Designing a minibinder against a bacterial phage-related protein

The target, a phage-related protein: MKRLPARFFRSANNVEPVKEWLKTLDREDCRIIGSDIKDVEFSFPIGLPLCRALSGYKDLWEIRSKITGGKIARVIFYISNGEMILLHGFIKKSQKTPKKEIDLAVKRQKEHQKYD

The starting binder: DEEEDEDDYSFLRYPRRYPSPREFYEVQLRLARAAQARYAAFREARIRAIGGGDPDEAAFLRRRFREIQRAFSRRIERLERRRLEAIAEEQ

This is the structural model for those sequences.
């Protein structure tokens, strides 16, 4: 029994960015991330190491998946009507700024709330 | 990764919500242990439901769940150390 069913955010242009992002990953990494999302669906509320609230951003959470190559994939979501809405996925690199990725998730959150 | 864990569970992020660092870490430990237990129960049920029907999926799930359990244990150990440090500061 899922405690927090996941759904992909769908843009006004009918694109699901997290779904498309997952298709770009190696098969094993996609399998790992999918399994971790499923773990969150069935065990939420759950904290680190798997899931965390994003400090300074109301109602935003992230799933953290340790994938191949020592990298960490992050999937940002928010909760709407008892569902986990998957907003943005990215892989942490030393040069990437977390704020840029969070800002994109916030933009999609506002879009989803407008057309919910 | 350990730095981000400290950000989430550091008393310094929530000094006004808790009377002391000791009480903060005691709450975080209870929450972490409950989450680990809930996750372990889900893991066991999911592997049991596979049974012998898909040995590749079962092996993948066992490997994945072991990795996540170790991360839970490391986090709980760190929180215990911080709780003990907070107790020592009160002495």
């Amino acid at each position: 029994m899922k405690r927090l069913p996941a759904r992909f955010f769908r843009s006004a242009n009918n694109v699901e960015p997290v779904k498309e992002w997952l298709k770009t990953l190696d098969r094993e990494d996609c399998r790992i991330i999918g399994s971790d999302i499923k773990d969150v669906e069935f065990s939420f509320p759950i904290g680190l190491p798997l899931c965390r609230a994003l400090s300074g951003y109301k109602d935003l959470w992230e799933i953290r998946s340790k994938i191949t190559g020592g990298k960490i994939a992050r999937v940002i979501f928010y909760i709407s009507n008892g569902e986990m809405i998957l907003l943005h996925g990215f892989i942490k690199k030393s040069q990437k700024t977390p704020k840029k990725e969070i800002d994109l998730a916030v933009k999609r959150q506002k879009e989803h709330q407008k057309y919910d | 990764d350990e730095e981000e864990d400290e950000d989430d569970y550091s008393f310094l992020r929530y000094p006004r919500r808790y009377p002391s660092p000791r009480e903060f870490y005691e709450v975080q430990l209870r929450l972490a242990r409950a989450a680990q237990a809930r996750y372990a129960a889900f893991r066991e049920a999911r592997i049991r439901a596979i049974g012998g029907g898909d040995p590749d999926e079962a092996a993948f799930l066992r490997r994945r769940f072991r990795e996540i359990q170790r991360a839970f244990s490391r986090r709980i150990e760190r929180l215990e150390r911080r709780r003990l440090e907070a107790i020592a500061e009160e002495q």

All structures and binding outcomes here are computed predictions, and none is an experimental measurement.

1. What happens on changing the binder's Arg64 to Thr, in helix 2? Prediction: a large loss, so the starting design remains the running best. Arg64 lies against the target's Ile32, forms a salt bridge with its Asp36 and hydrogen-bonds to its Lys66 backbone. The variant cannot be placed reliably, probably because short, neutral threonine lacks the reach and charge for these contacts.

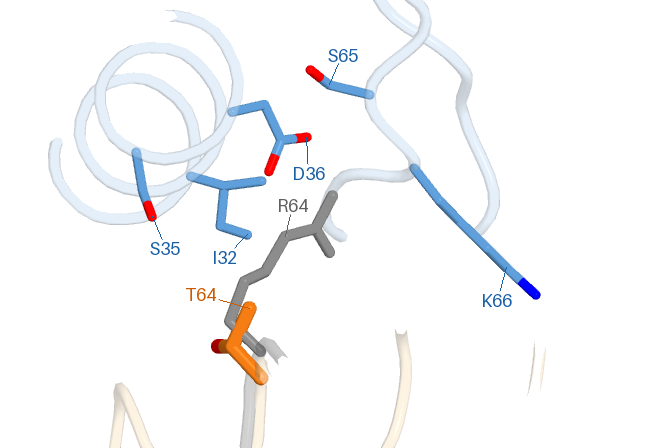
Arg64 to Thr, overlaid on the earlier pose near target Ile32, Asp36 and Lys66, with the old side chain gray, the new one orange and target residues blue. Here and below, any dashes link polar atoms that lie close in one sampled model; a bond that most other predictions lack is treated as absent in the text.

2. What about Glu4 to Asp in the binder's opening loop, Arg38 to Val in helix 1 and Phe60 to Lys in helix 2? Prediction: the loss is large, with no dependable binding position. Originally Glu4 pairs with target Arg64, Arg38 hydrogen-bonds to the target's Pro45 backbone, and Phe60 covers target Arg31, Ile32 and Ser35. Losing that aromatic cover may matter, but the replacements cannot be judged separately.

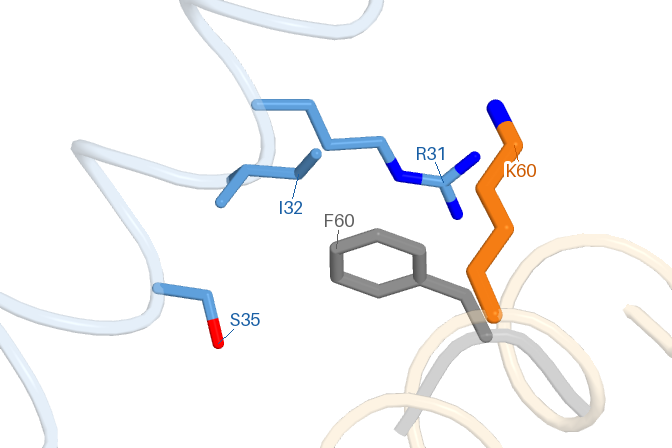
Phe60 to Lys, overlaid on the earlier pose beside target Arg31, Ile32 and Ser35.

3. Does Arg43 to Lys, in helix 1, make a difference? Prediction: a gain, and this variant becomes the running best. The arginine has no consistent partner, whereas lysine hydrogen-bonds to target Ser35 and forms a salt bridge with target Asp39. The charge is unchanged, so the smaller tip presumably fits better. Nearby, binder Tyr39 loses its hydrogen bond to that aspartate, while binder Arg38 settles against target Arg3 and Pro45.

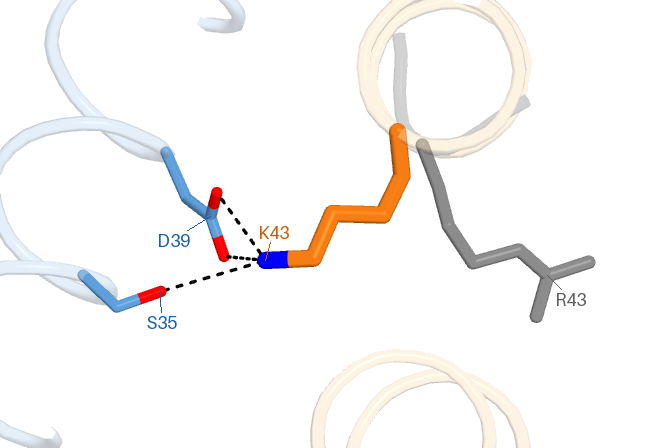
Arg43 to Lys, with target Ser35 and Asp39.

4. How does the binder fare with Asp1 to Gln, Glu4 to Phe and Glu6 to Arg, all in the loop? Prediction: little change, and none is kept. Position 1 trades a glancing contact with target Gln95 for one with target Lys66, position 4 leaves that glutamine, and position 6 stays unengaged. These acids seem to contribute little here.

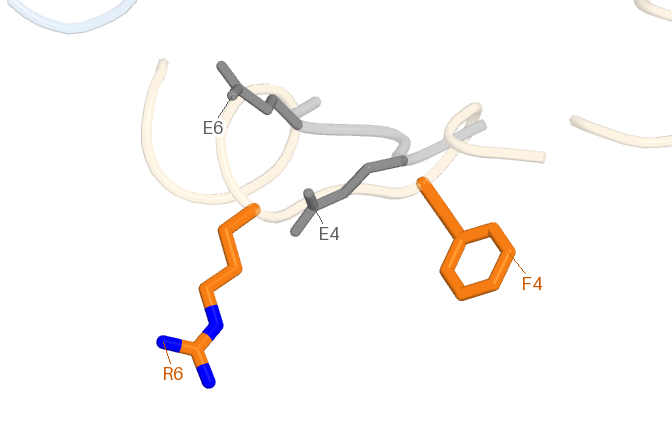
Glu4 to Phe and Glu6 to Arg, with the old binder overlaid on the new pose and no target residue close enough to draw.

5. What follows from Glu4 to Asp in the loop, Arg46 to Met in helix 1 and Phe72 to Leu in helix 2? Prediction: a large loss. In the running best, Glu4 meets target Gln95, Arg46 lies along target Lys38, and Phe72 rests on target Ile46 and Pro49. Leucine may cover that hydrophobic patch poorly, but the variant's placement is uncertain and no replacement can be singled out.

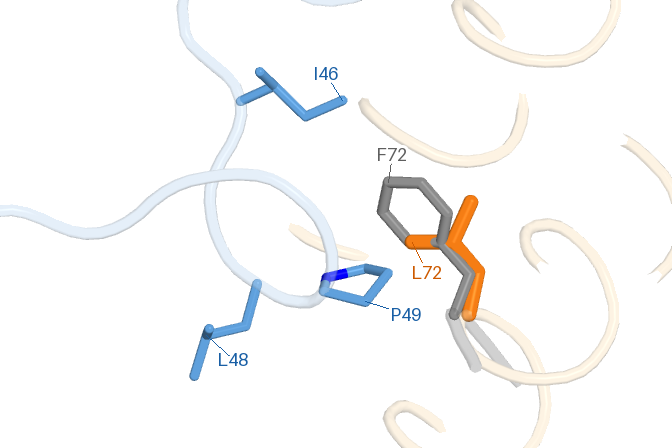
Phe72 to Leu, overlaid on the earlier pose beside target Ile46, Leu48 and Pro49.

6. And the loop replacements Asp1 to Tyr and Asp5 to Glu? Prediction: essentially a tie, so the running best stands. Asp1 grazes target Gln95, whereas Tyr1 leans on target Lys66; either acid at position 5 only brushes target Leu48. A contact at a presumably mobile chain end may be worth little.

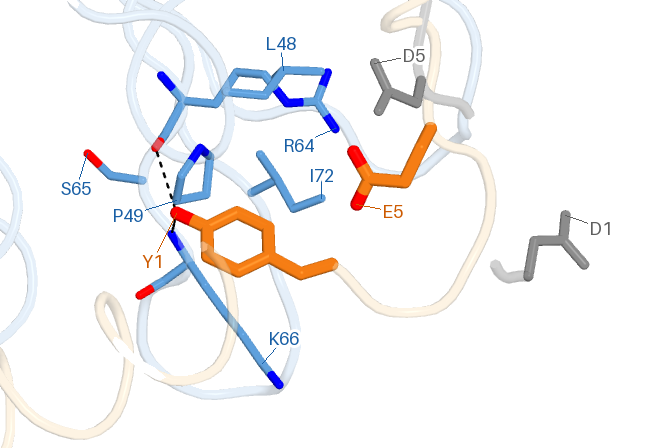
Asp1 to Tyr and Asp5 to Glu, with target residues including Leu48 and Lys66.

7. What if Lys43 to Arg, in helix 1, accompanies Arg64 to Asn, in helix 2? Prediction: the pair brings a large loss, and no convincing complex forms. It removes the side chains that form salt bridges with target Asp39 and Asp36. Since the starting design docks with Arg43, and Thr64 alone disrupts docking, position 64 is the likelier main cause.

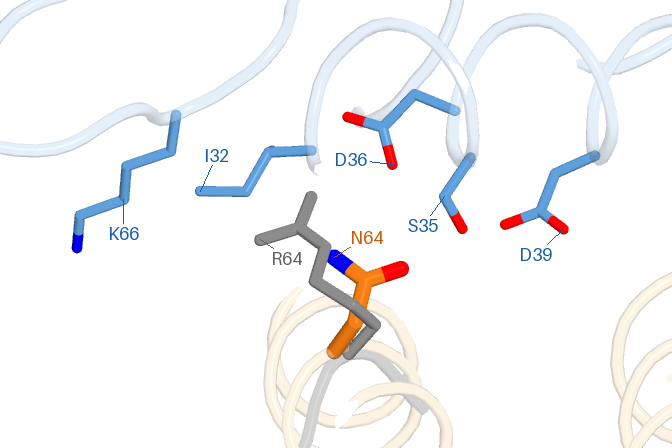
Arg64 to Asn, with target residues including Ile32 and Asp36.

8. How does Arg13 to Tyr, in the loop, compare? Prediction: about level, and it is not kept. Arg13 touches and hydrogen-bonds to target Ser55, while tyrosine finds no lasting partner. That bond therefore looks dispensable.

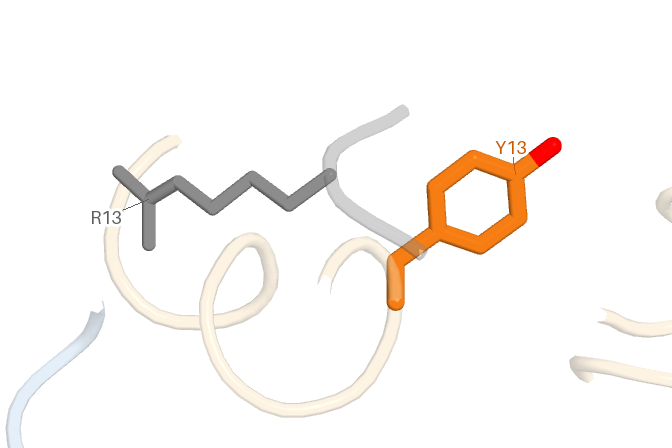
Arg13 to Tyr, with the old binder overlaid on the new pose and no target residue within drawing range.

9. What do Phe42 to His in helix 1 and Arg75 to Asn in helix 2 bring? Prediction: a gain, and both enter the running best. Histidine preserves the ring's packing against the target's Asp39 and Phe42 and adds a hydrogen bond to that aspartate. Asn75 largely gives up the arginine's contact with target Leu48. A polar ring plausibly suits the acidic neighbor, though neither replacement is tested alone.

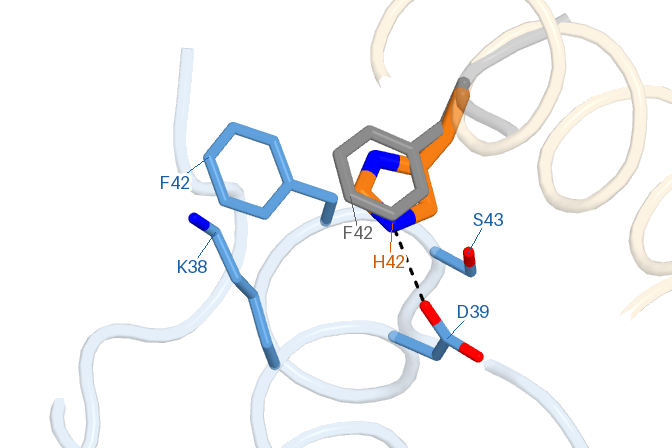
Binder Phe42 to His, with the target's Lys38, Asp39, Phe42 and Ser43.

10. What of Asp5 to Met and Phe11 to Trp in the loop, with Phe72 to Tyr in helix 2? Prediction: a large loss results. Neither loop position engages the target before or after. Tyr72 still meets target Ile46 and Pro49, adding contact with its Leu48 and a hydrogen bond to its Gly47 backbone. However, the binder shifts, and its Tyr39 and Ile68 leave target Leu50. Accommodating the hydroxyl may cost packing elsewhere, although the loop replacements could contribute.

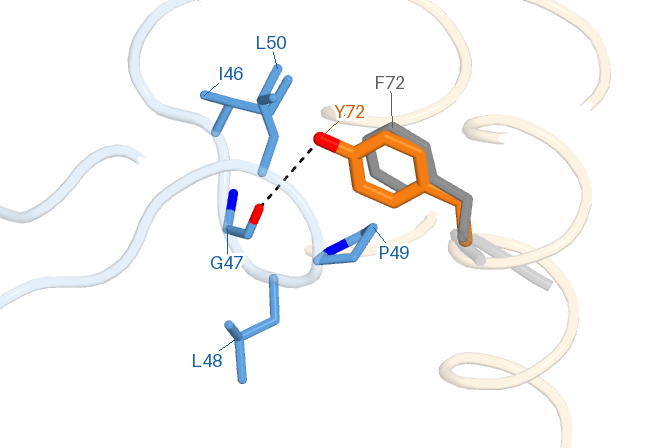
Phe72 to Tyr, with the target loop from Ile46 to Leu50.

11. Do the loop replacements Ser10 to Ala and Arg13 to Tyr alter anything? Prediction: no appreciable change, leaving the running best as it is. Ala10 skims target Ala53 and Ser55, where serine has no stable contact. Position 13 is unengaged with either side chain.

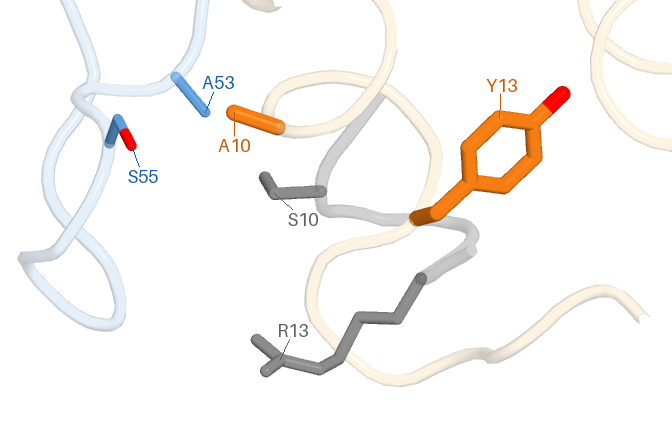
Ser10 to Ala and Arg13 to Tyr, with target Ala53 and Ser55.

12. Where do Glu4 to Arg in the loop and Asn75 to Asp in helix 2 lead? Prediction: much the same result, and neither is retained. Position 4 stays free, while position 75 still grazes target Leu48 and now also its Pro49. Binder Phe11 gains contact with target Ile46 and Gly47, perhaps offsetting a lost salt bridge between binder Asp56 and target Arg31.

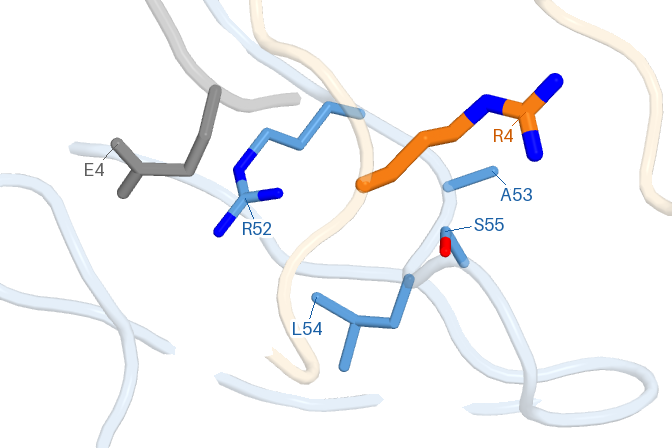
Glu4 to Arg, with the old binder overlaid on the new pose and target Arg52 through Ser55 drawn.

13. What comes of Ser10 to Ala in the loop, Arg46 to Glu in helix 1 and Ala71 to Gly in helix 2? Prediction: together they give a gain and join the running best. Arg46 bonds with target Ser35 and Asp39 but sits against the target's positive Lys38. Glu46 instead forms a salt bridge with that lysine, at the price of lying near the negative aspartate. Position 10 stays unengaged, Gly71 eases off target Pro49, and binder Asn75 settles onto target Leu48. The charge reversal is a plausible cause, but it is not isolated.

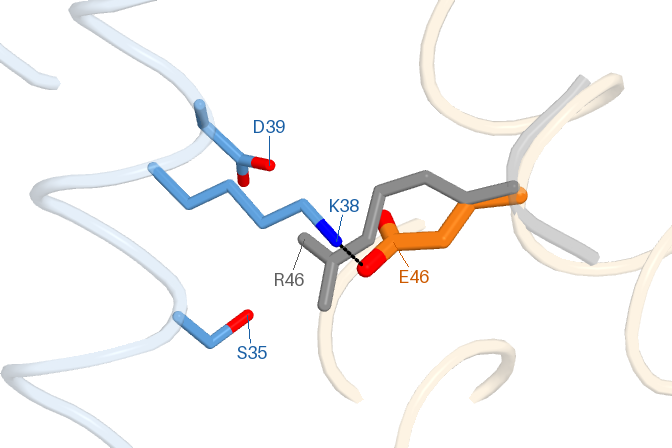
Arg46 to Glu, with target Ser35, Lys38 and Asp39.

14. How about Tyr9 to Phe in the loop, with Glu57 to Arg and Leu61 to Phe in helix 2? Prediction: a loss. Position 9 gives up faint contacts with target Ser55 and Lys96, and position 61 brushes target Ser35 either way. The likeliest cause is position 57, where a positive side chain replaces the acid that paired with target Arg31.

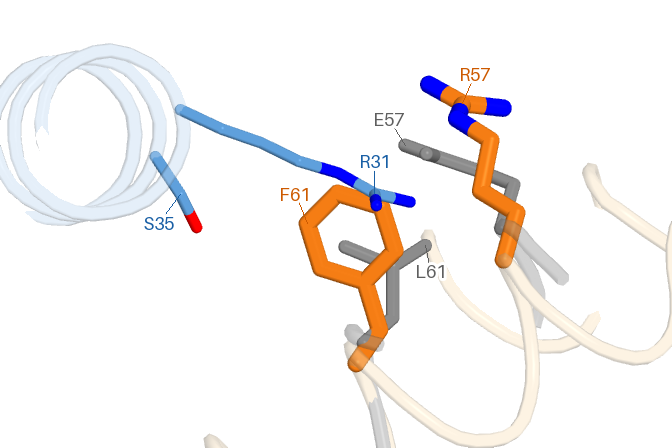
Glu57 to Arg and Leu61 to Phe, with target Arg31 and Ser35.

15. What is the effect of Glu2 to Met and Glu4 to Lys in the loop, plus Phe60 to Leu in helix 2? Prediction: this variant shows a loss. Phe60 spans target Arg31, Ile32 and Ser35, whereas leucine scarcely reaches that arginine, and the binder shifts. Also gone are Glu4's salt bridge to target Arg52 and Glu2's light contacts with target Arg64 and Gln95. Reduced packing, lost charge pairing or both may be responsible.

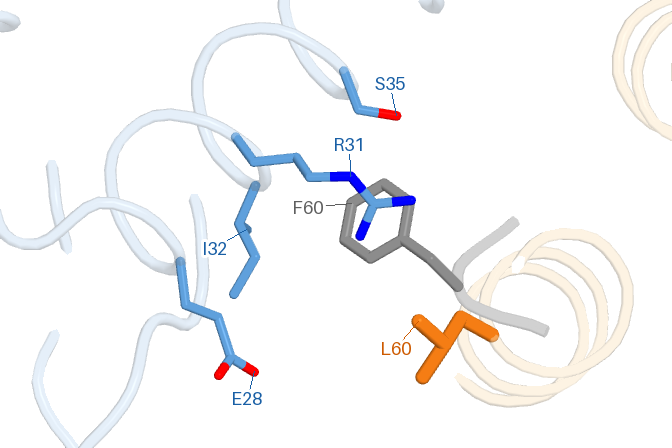
Phe60 to Leu, with target Glu28, Arg31, Ile32 and Ser35.

16. What happens with Glu4 to Ala and Tyr9 to Glu in the loop, and Ile68 to Thr in helix 2? Prediction: roughly even, so the running best stays. Position 4 loses its salt bridge to target Arg52, and position 9 its faint contacts. Ile68 rests on target Leu50, whereas threonine only skims target Pro49. New salt bridges from binder Asp5 to the target's Arg64, Arg74 and Lys92 may compensate.

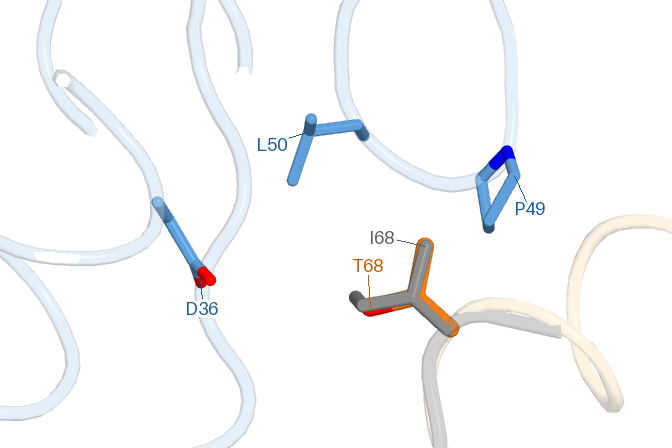
Ile68 to Thr, with target Asp36, Pro49 and Leu50.

The best design overall, a large predicted gain over the start, carries Ser10 to Ala, Phe42 to His, Arg43 to Lys, Arg46 to Glu, Ala71 to Gly and Arg75 to Asn.

Its sequence: DEEEDEDDYAFLRYPRRYPSPREFYEVQLRLARAAQARYAAHKEAEIRAIGGGDPDEAAFLRRRFREIQRGFSRNIERLERRRLEAIAEEQ

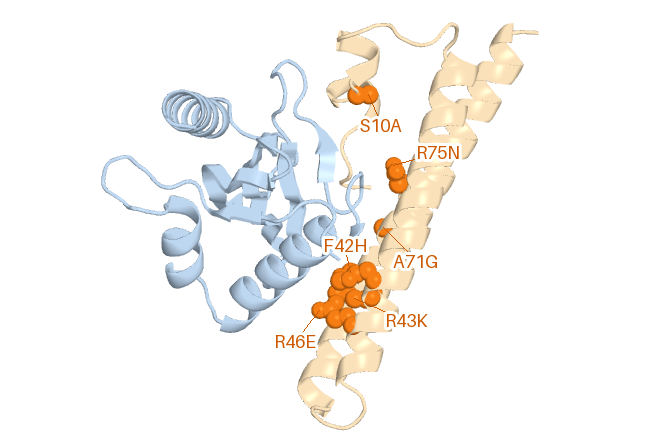
The final complex, with the target pale blue, the binder pale orange and side chains that differ from the start as orange spheres.

What does this target want from a binder? Along helix 1, the predictions favor polar partners for the target's helix: Lys43 for target Ser35 and Asp39 and, less certainly, His42 for the same aspartate and Glu46 for target Lys38. Binder Tyr39 also lies against that aspartate, and binder Arg38 bonds to the target backbone at Ser43 and Pro45.

Along helix 2, they favor a long, positive Arg64 facing target Asp36, and acids at 56 and 57 facing target Arg31. They also favor phenylalanine at 60, over target Ile32, and at 72, over target Ile46 and Pro49.

The predictions argue against short, neutral side chains at binder position 64. On the weaker evidence of combined replacements, they also disfavor arginine at 57, lysine or leucine at 60, and leucine or tyrosine at 72. Replacements confined to the binder's opening loop leave predicted binding about the same.